# Recognition of a Nocardiopsaceae regulatory protein by an antibody Fv

The target is a regulatory protein from the bacterial family Nocardiopsaceae.

Target sequence: MRSIPVDTSQMVFIAAGSPRPKVKDRQTGEIKYNADGSPMWQLKVLAQVEDNDAETLLVSFPATNAITARLGTPLTVQGLTAIPWETNGRHGVAFSASSIAPLDLRRAAE

Its site combines nonpolar strand residues (Val12, Ile14 and Leu46) with several loops: a polar stretch from Thr8 to Gln10, the acidic pair Glu50 and Asp51, the segment from Arg70 to Pro74, and the tail around Leu105.

Starting Fv: VH: QVQLVQSGAEVKKPGASVKVSCKGSGYTFTDAYIHWVRQAPGQRLEWIGEIRPRNGKTKYNQKFKGRVTLTVDISASTAYMELSSLRSEDTAVYYCARNERNLPPGWFDIWGQGTLVTVSS VL: DVVMTQSPLSLPVTPGEPASISCRSSQSFDELLAFFGLNWYLQKPGQSPQLLIYGVYNLFSGVPDRFSGSGSGTDFTLKISRVEAEDVGVYYCMQALQIPYTFGQGTKVEIK

Numbering runs sequentially along each chain and follows no antibody scheme. Each mutant is compared with the template, meaning the best design so far. All structures and outcomes here are computed predictions, plausible but untested by experiment.

## 1. Light Phe35Leu

Light Phe35Leu gives a far better predicted binder and becomes the template. Both side chains rest against target Leu71 and Gly72 from CDR-L1, but their surroundings differ. Light Asn58 replaces light Tyr57 in hydrogen bonding to the Leu71 backbone, and heavy Leu103 replaces heavy Trp107 against target Pro74. The smaller leucine probably lets this target loop seat more comfortably.

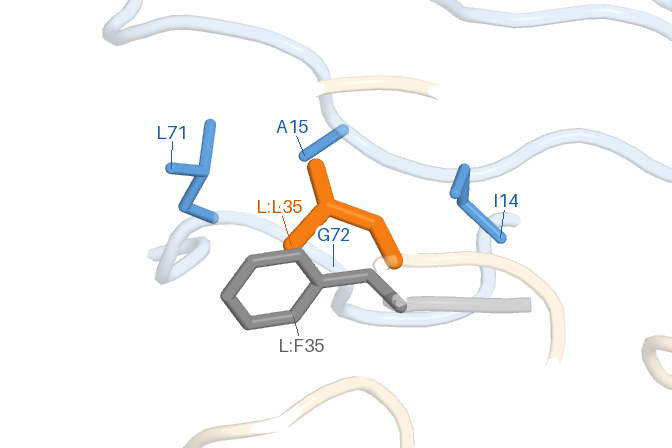
Light Phe35Leu, with the old side chain gray, the new one orange, and target Ile14, Ala15, Leu71 and Gly72 blue. Throughout, dashed lines are the polar contacts of just the one model drawn; a bond that most other predictions lack is treated as absent in the text.

## 2. Heavy Lys57His + light Leu35Phe

Heavy Lys57His + light Leu35Phe is far inferior by the score and is set aside. In CDR-H2, histidine gives up the lysine's salt bridge to target Asp51. With phenylalanine restored, the exchanges of partners seen in mutant 1 are reversed. That reversion could explain the decline alone, so the cost of histidine is unknown.

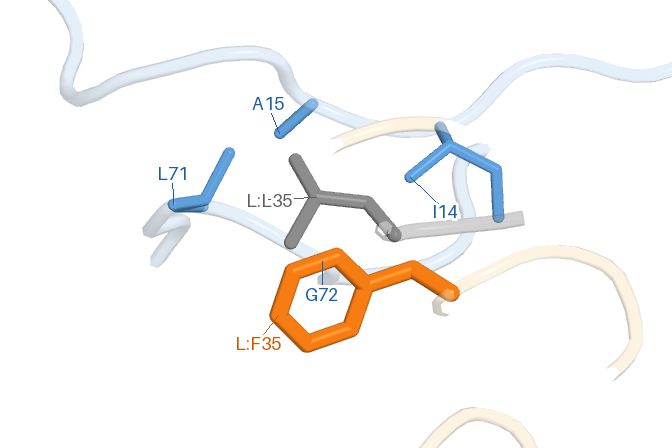
Light Leu35Phe beside target Ile14, Ala15, Leu71 and Gly72.

## 3. Light Leu35Gln + Ser61Asn

A much poorer predicted binder results from light Leu35Gln + Ser61Asn. In the template, which stays, the leucine lies against target Leu71 and Gly72, while the CDR-L2 serine grazes target Leu105. The mutant cannot be placed reliably on the target, so its contacts are unknown. A polar amide may suit the leucine's niche badly, but neither substitution is isolated.

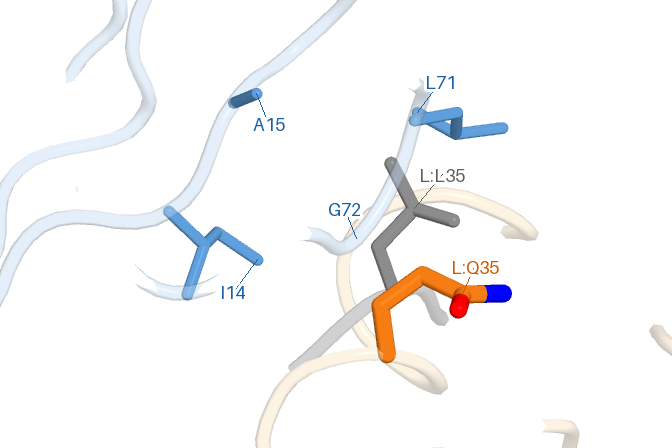
Light Leu35Gln with target Ile14, Ala15, Leu71 and Gly72.

## 4. Heavy Arg54Tyr

Heavy Arg54Tyr is about level by the score and is not kept. Either side chain at this CDR-H2 position only brushes target Gln10. Elsewhere, heavy Pro104 reaches target Ile14, and heavy Arg101 loses its hydrogen bond to the target Ser9 backbone.

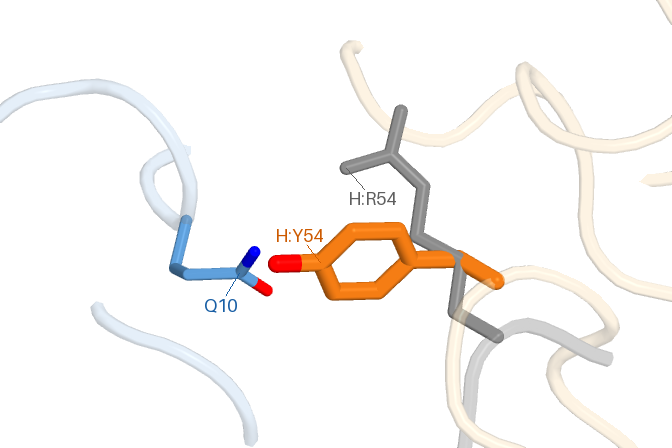
Heavy Arg54Tyr near target Gln10.

## 5. Heavy Lys59Arg + light Phe36Met

Heavy Lys59Arg + light Phe36Met is a better predicted binder, and both substitutions carry forward. The CDR-H2 arginine leans on target Asp51, where lysine formed a salt bridge. In CDR-L1, methionine keeps the ring's contacts with target Ile14, Leu46 and Gln48 but drops Val12 and Ala54. A flexible side chain may follow the strand surface better, although the credit cannot be divided.

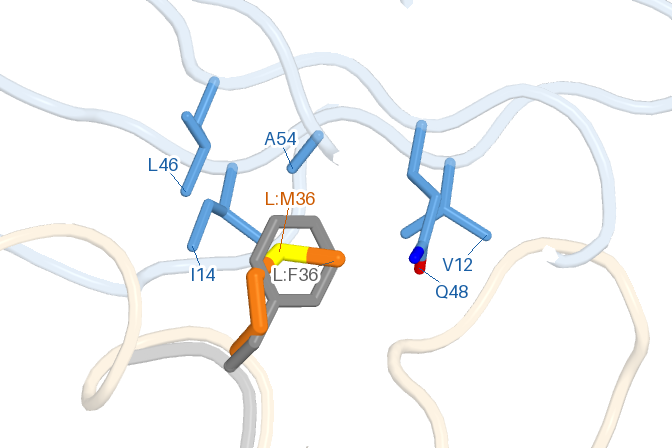
Light Phe36Met with target Val12, Ile14, Leu46, Gln48 and Ala54.

## 6. Heavy Pro104Ile + light Asn58Ser

With heavy Pro104Ile + light Asn58Ser, the Fv is far inferior by the score, and the template stands. The CDR-H3 proline sits against target Val12 and Pro74, whereas isoleucine merely skims Val12 and Ile14. In CDR-L2, serine loses the asparagine's hydrogen bond to the target Leu71 backbone and hardly reaches Gly72. Either loss could matter, as could the removal of proline's constraint on loop shape.

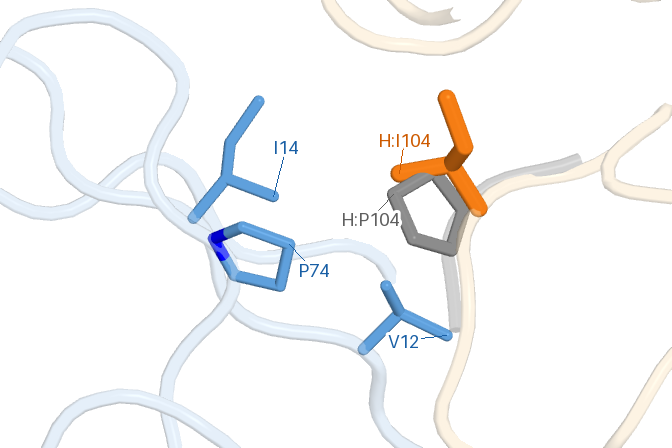
Heavy Pro104Ile with target Val12, Ile14 and Pro74.

## 7. Heavy Arg54Tyr

On the current template, heavy Arg54Tyr is again a comparable predicted binder and is not adopted. Arginine has no lasting target contact here, and tyrosine only grazes target Gln10. The position appears peripheral.

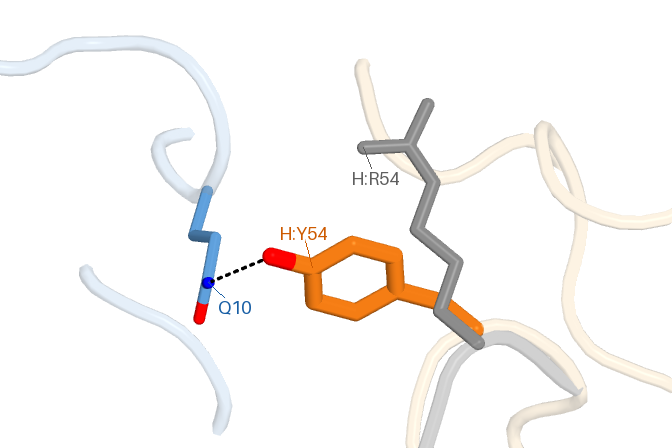
Heavy Arg54Tyr alongside target Gln10.

## 8. Heavy Leu103Phe

The score scarcely moves with heavy Leu103Phe, so leucine stays. The CDR-H3 ring keeps contact with target Leu103 and trades target Pro74 for Leu105. Heavy Tyr33 and Asn102 gain hydrogen bonds to the target's Thr8 to Gln10 stretch, while light Met36 leaves target Gln48 and light Asn58 loses its backbone bond. These changes may offset one another.

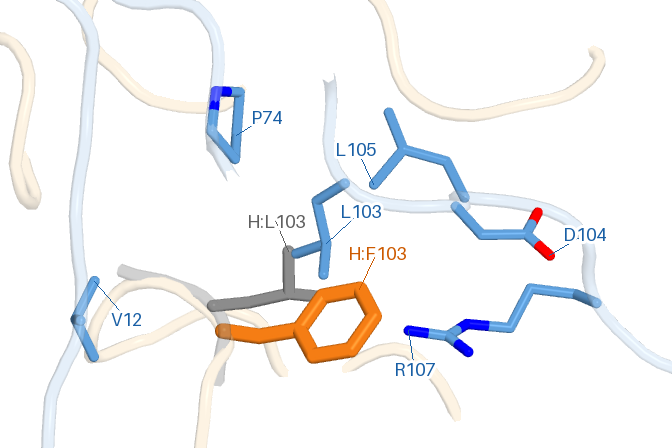
Heavy Leu103Phe among target residues including Val12, Pro74, Leu103 and Leu105.

## 9. Heavy Ile110Met + light Asn58Glu

Heavy Ile110Met + light Asn58Glu makes a far poorer predicted binder and is dropped. Methionine loses the CDR-H3 isoleucine's contact with target Ala108. Glutamate lies against target Gly72 without the asparagine's hydrogen bond to Leu71. A carboxylate cannot donate to a backbone carbonyl and is costly to bury, which may contribute, though its effect is not isolated.

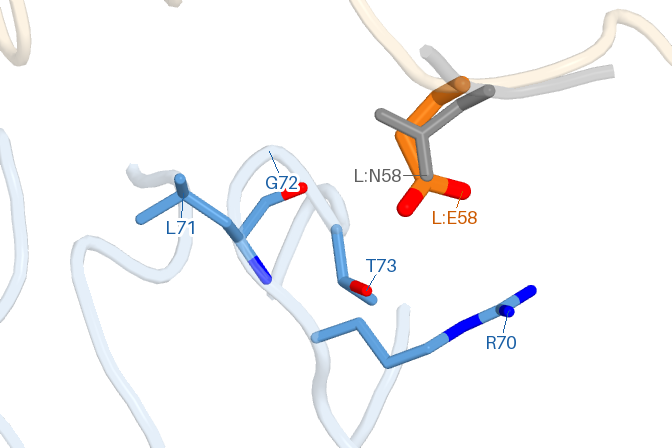
Light Asn58Glu beside target Arg70, Leu71, Gly72 and Thr73.

## 10. Light Tyr54Lys

By the score, light Tyr54Lys is inferior, and tyrosine remains. This framework ring lies against target Pro74, a common pairing of aromatic and proline rings, while lysine finds no stable partner. Heavy Arg59, Pro104 and Trp107 also lose contacts, although heavy Leu103 and light Tyr57 gain some. The tyrosine may help position both chains.

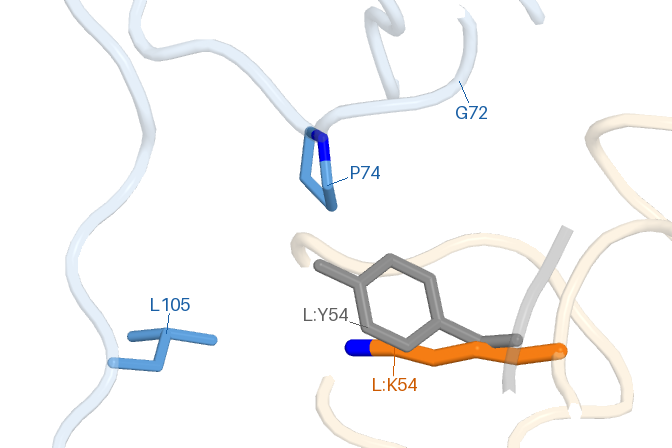
Light Tyr54Lys with target Gly72, Pro74 and Leu105.

## 11. Heavy Glu100Leu

Heavy Glu100Leu is an essentially equivalent predicted binder and is not carried forward. The CDR-H3 glutamate forms a salt bridge with target Arg106, and leucine offers no contact in its place. The ion pair evidently adds little, perhaps because the target's tail is mobile: in the starting design, the partner is Arg107.

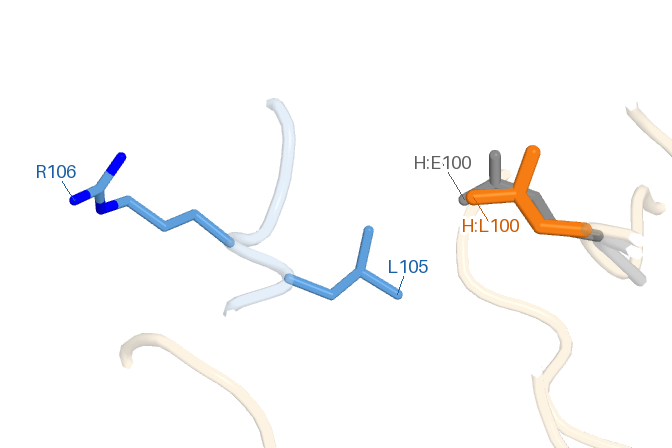
Heavy Glu100Leu near target Leu105 and Arg106.

## 12. Light Leu35Phe

Alone, light Leu35Phe is far inferior by the score, so leucine is retained. The ring still meets target Leu71 and Gly72, but heavy Leu103 and Pro104 leave target Pro74, and light Asn58 loses its backbone bond. New CDR-H3 contacts with target Ile14 and Leu105 do not compensate. As in mutants 1 and 2, bulk here seems to disturb the neighboring fit.

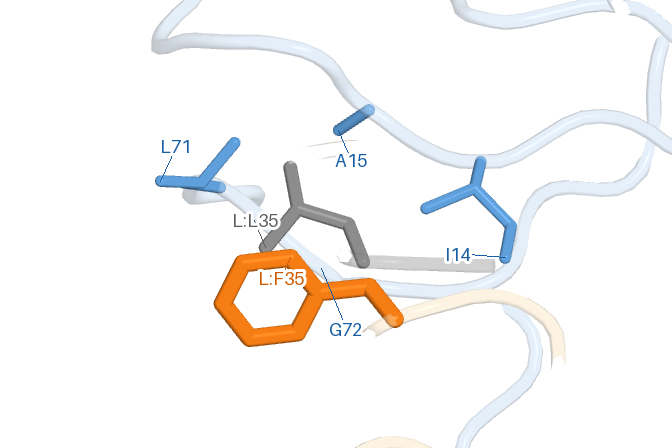
Light Leu35Phe with target Ile14, Ala15, Leu71 and Gly72.

## 13. Heavy Arg101Gln

Heavy Arg101Gln leaves the score about the same and the template unchanged. Glutamine preserves this CDR-H3 residue's hydrogen bond to the target Ser9 backbone, suggesting that the positive charge is dispensable. Added contacts from heavy Arg52 and Asn102 bring no evident benefit.

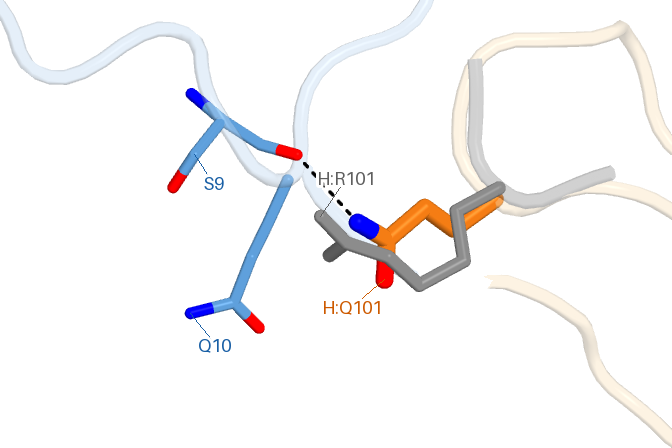
Heavy Arg101Gln beside target Ser9 and Gln10.

## 14. Light Leu32Trp

Light Leu32Trp yields a much poorer predicted binder and is discarded. The CDR-L1 leucine touches target Ala16, and tryptophan keeps that contact while adding target Leu46. The contacts alone do not explain the decline, though the large indole may be hard to accommodate.

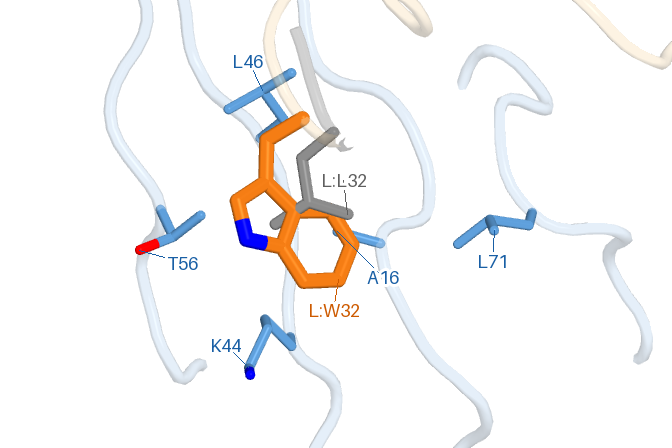
Light Leu32Trp with target Ala16, Lys44, Leu46, Thr56 and Leu71.

## 15. Heavy Asn102Tyr

Heavy Asn102Tyr roughly ties with the template by the score, and asparagine stays. Both CDR-H3 side chains make only glancing contact with target Met11, Val12 and Leu103, so the ring apparently finds no further surface to use.

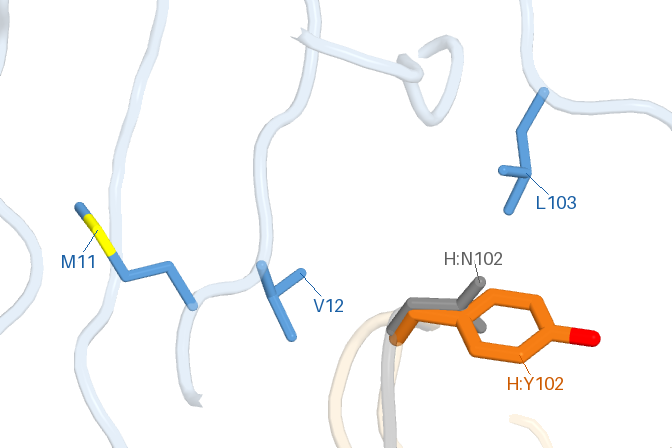
Heavy Asn102Tyr near target Met11, Val12 and Leu103.

## 16. Light Asn58Leu

Light Asn58Leu is superior by the score and is kept. Leucine exchanges the hydrogen bond to the target Leu71 backbone for packing against Arg70 and Gly72. Heavy Tyr33 and Asn102 gain hydrogen bonds and light Met36 leaves target Gln48, but those shifts also occur in mutant 8 without net benefit. Nonpolar coverage of the loop is thus the likelier explanation, and something that short serine or charged glutamate would supply poorly.

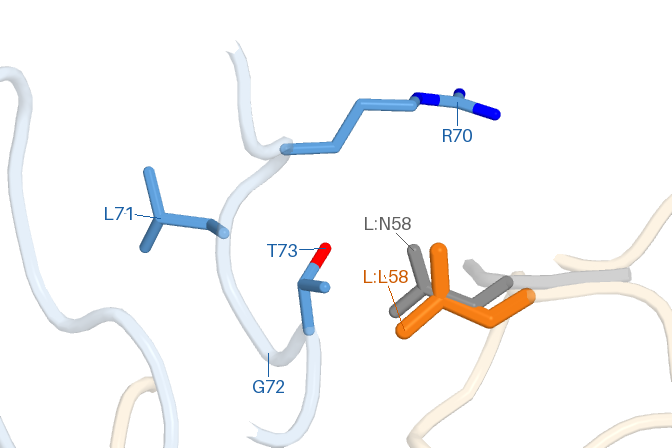
Light Asn58Leu beside target Arg70, Leu71, Gly72 and Thr73.

## The resulting Fv

The best design of the series carries heavy Lys59Arg with light Phe35Leu + Phe36Met + Asn58Leu. It is a far better predicted binder than the starting Fv, and its interface is modelled with confidence.

Final Fv: VH: QVQLVQSGAEVKKPGASVKVSCKGSGYTFTDAYIHWVRQAPGQRLEWIGEIRPRNGKTRYNQKFKGRVTLTVDISASTAYMELSSLRSEDTAVYYCARNERNLPPGWFDIWGQGTLVTVSS VL: DVVMTQSPLSLPVTPGEPASISCRSSQSFDELLALMGLNWYLQKPGQSPQLLIYGVYLLFSGVPDRFSGSGSGTDFTLKISRVEAEDVGVYYCMQALQIPYTFGQGTKVEIK

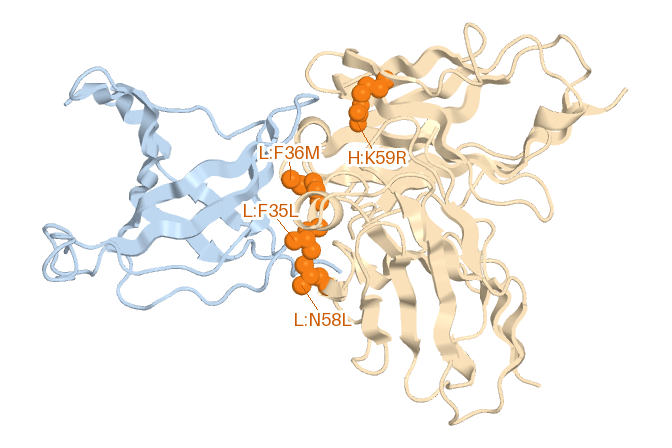
The final complex, with the target pale blue, the binder pale orange, and side chains that differ from the start as orange spheres.

## What this target wants from a binder

The predictions favor medium-sized nonpolar side chains where the light chain meets the target's strands and its Arg70 to Pro74 loop. The evidence is clearest for leucine at light 35 and 58, and for keeping light Leu32. Light Tyr54 supplies a useful aromatic face against target Pro74, while light Met36 is supported only together with heavy Arg59.

In the favored heavy chain, Leu103, Pro104 and Trp107 cover a nonpolar patch that includes target Val12, Pro74 and Leu105. Basic heavy Arg52, Lys57 and Arg59 surround target Asp51, although their separate contributions are untested. Heavy 54 and 100 to 103 tolerate the substitutions tried without benefiting.

The predictions argue against large rings at light 32 or 35 and lysine at light 54. Paired substitutions also advise caution over glutamine at light 35, serine or glutamate at light 58, and replacing heavy Pro104. On this surface, the fit of the nonpolar side chains appears to matter more than additional contacts.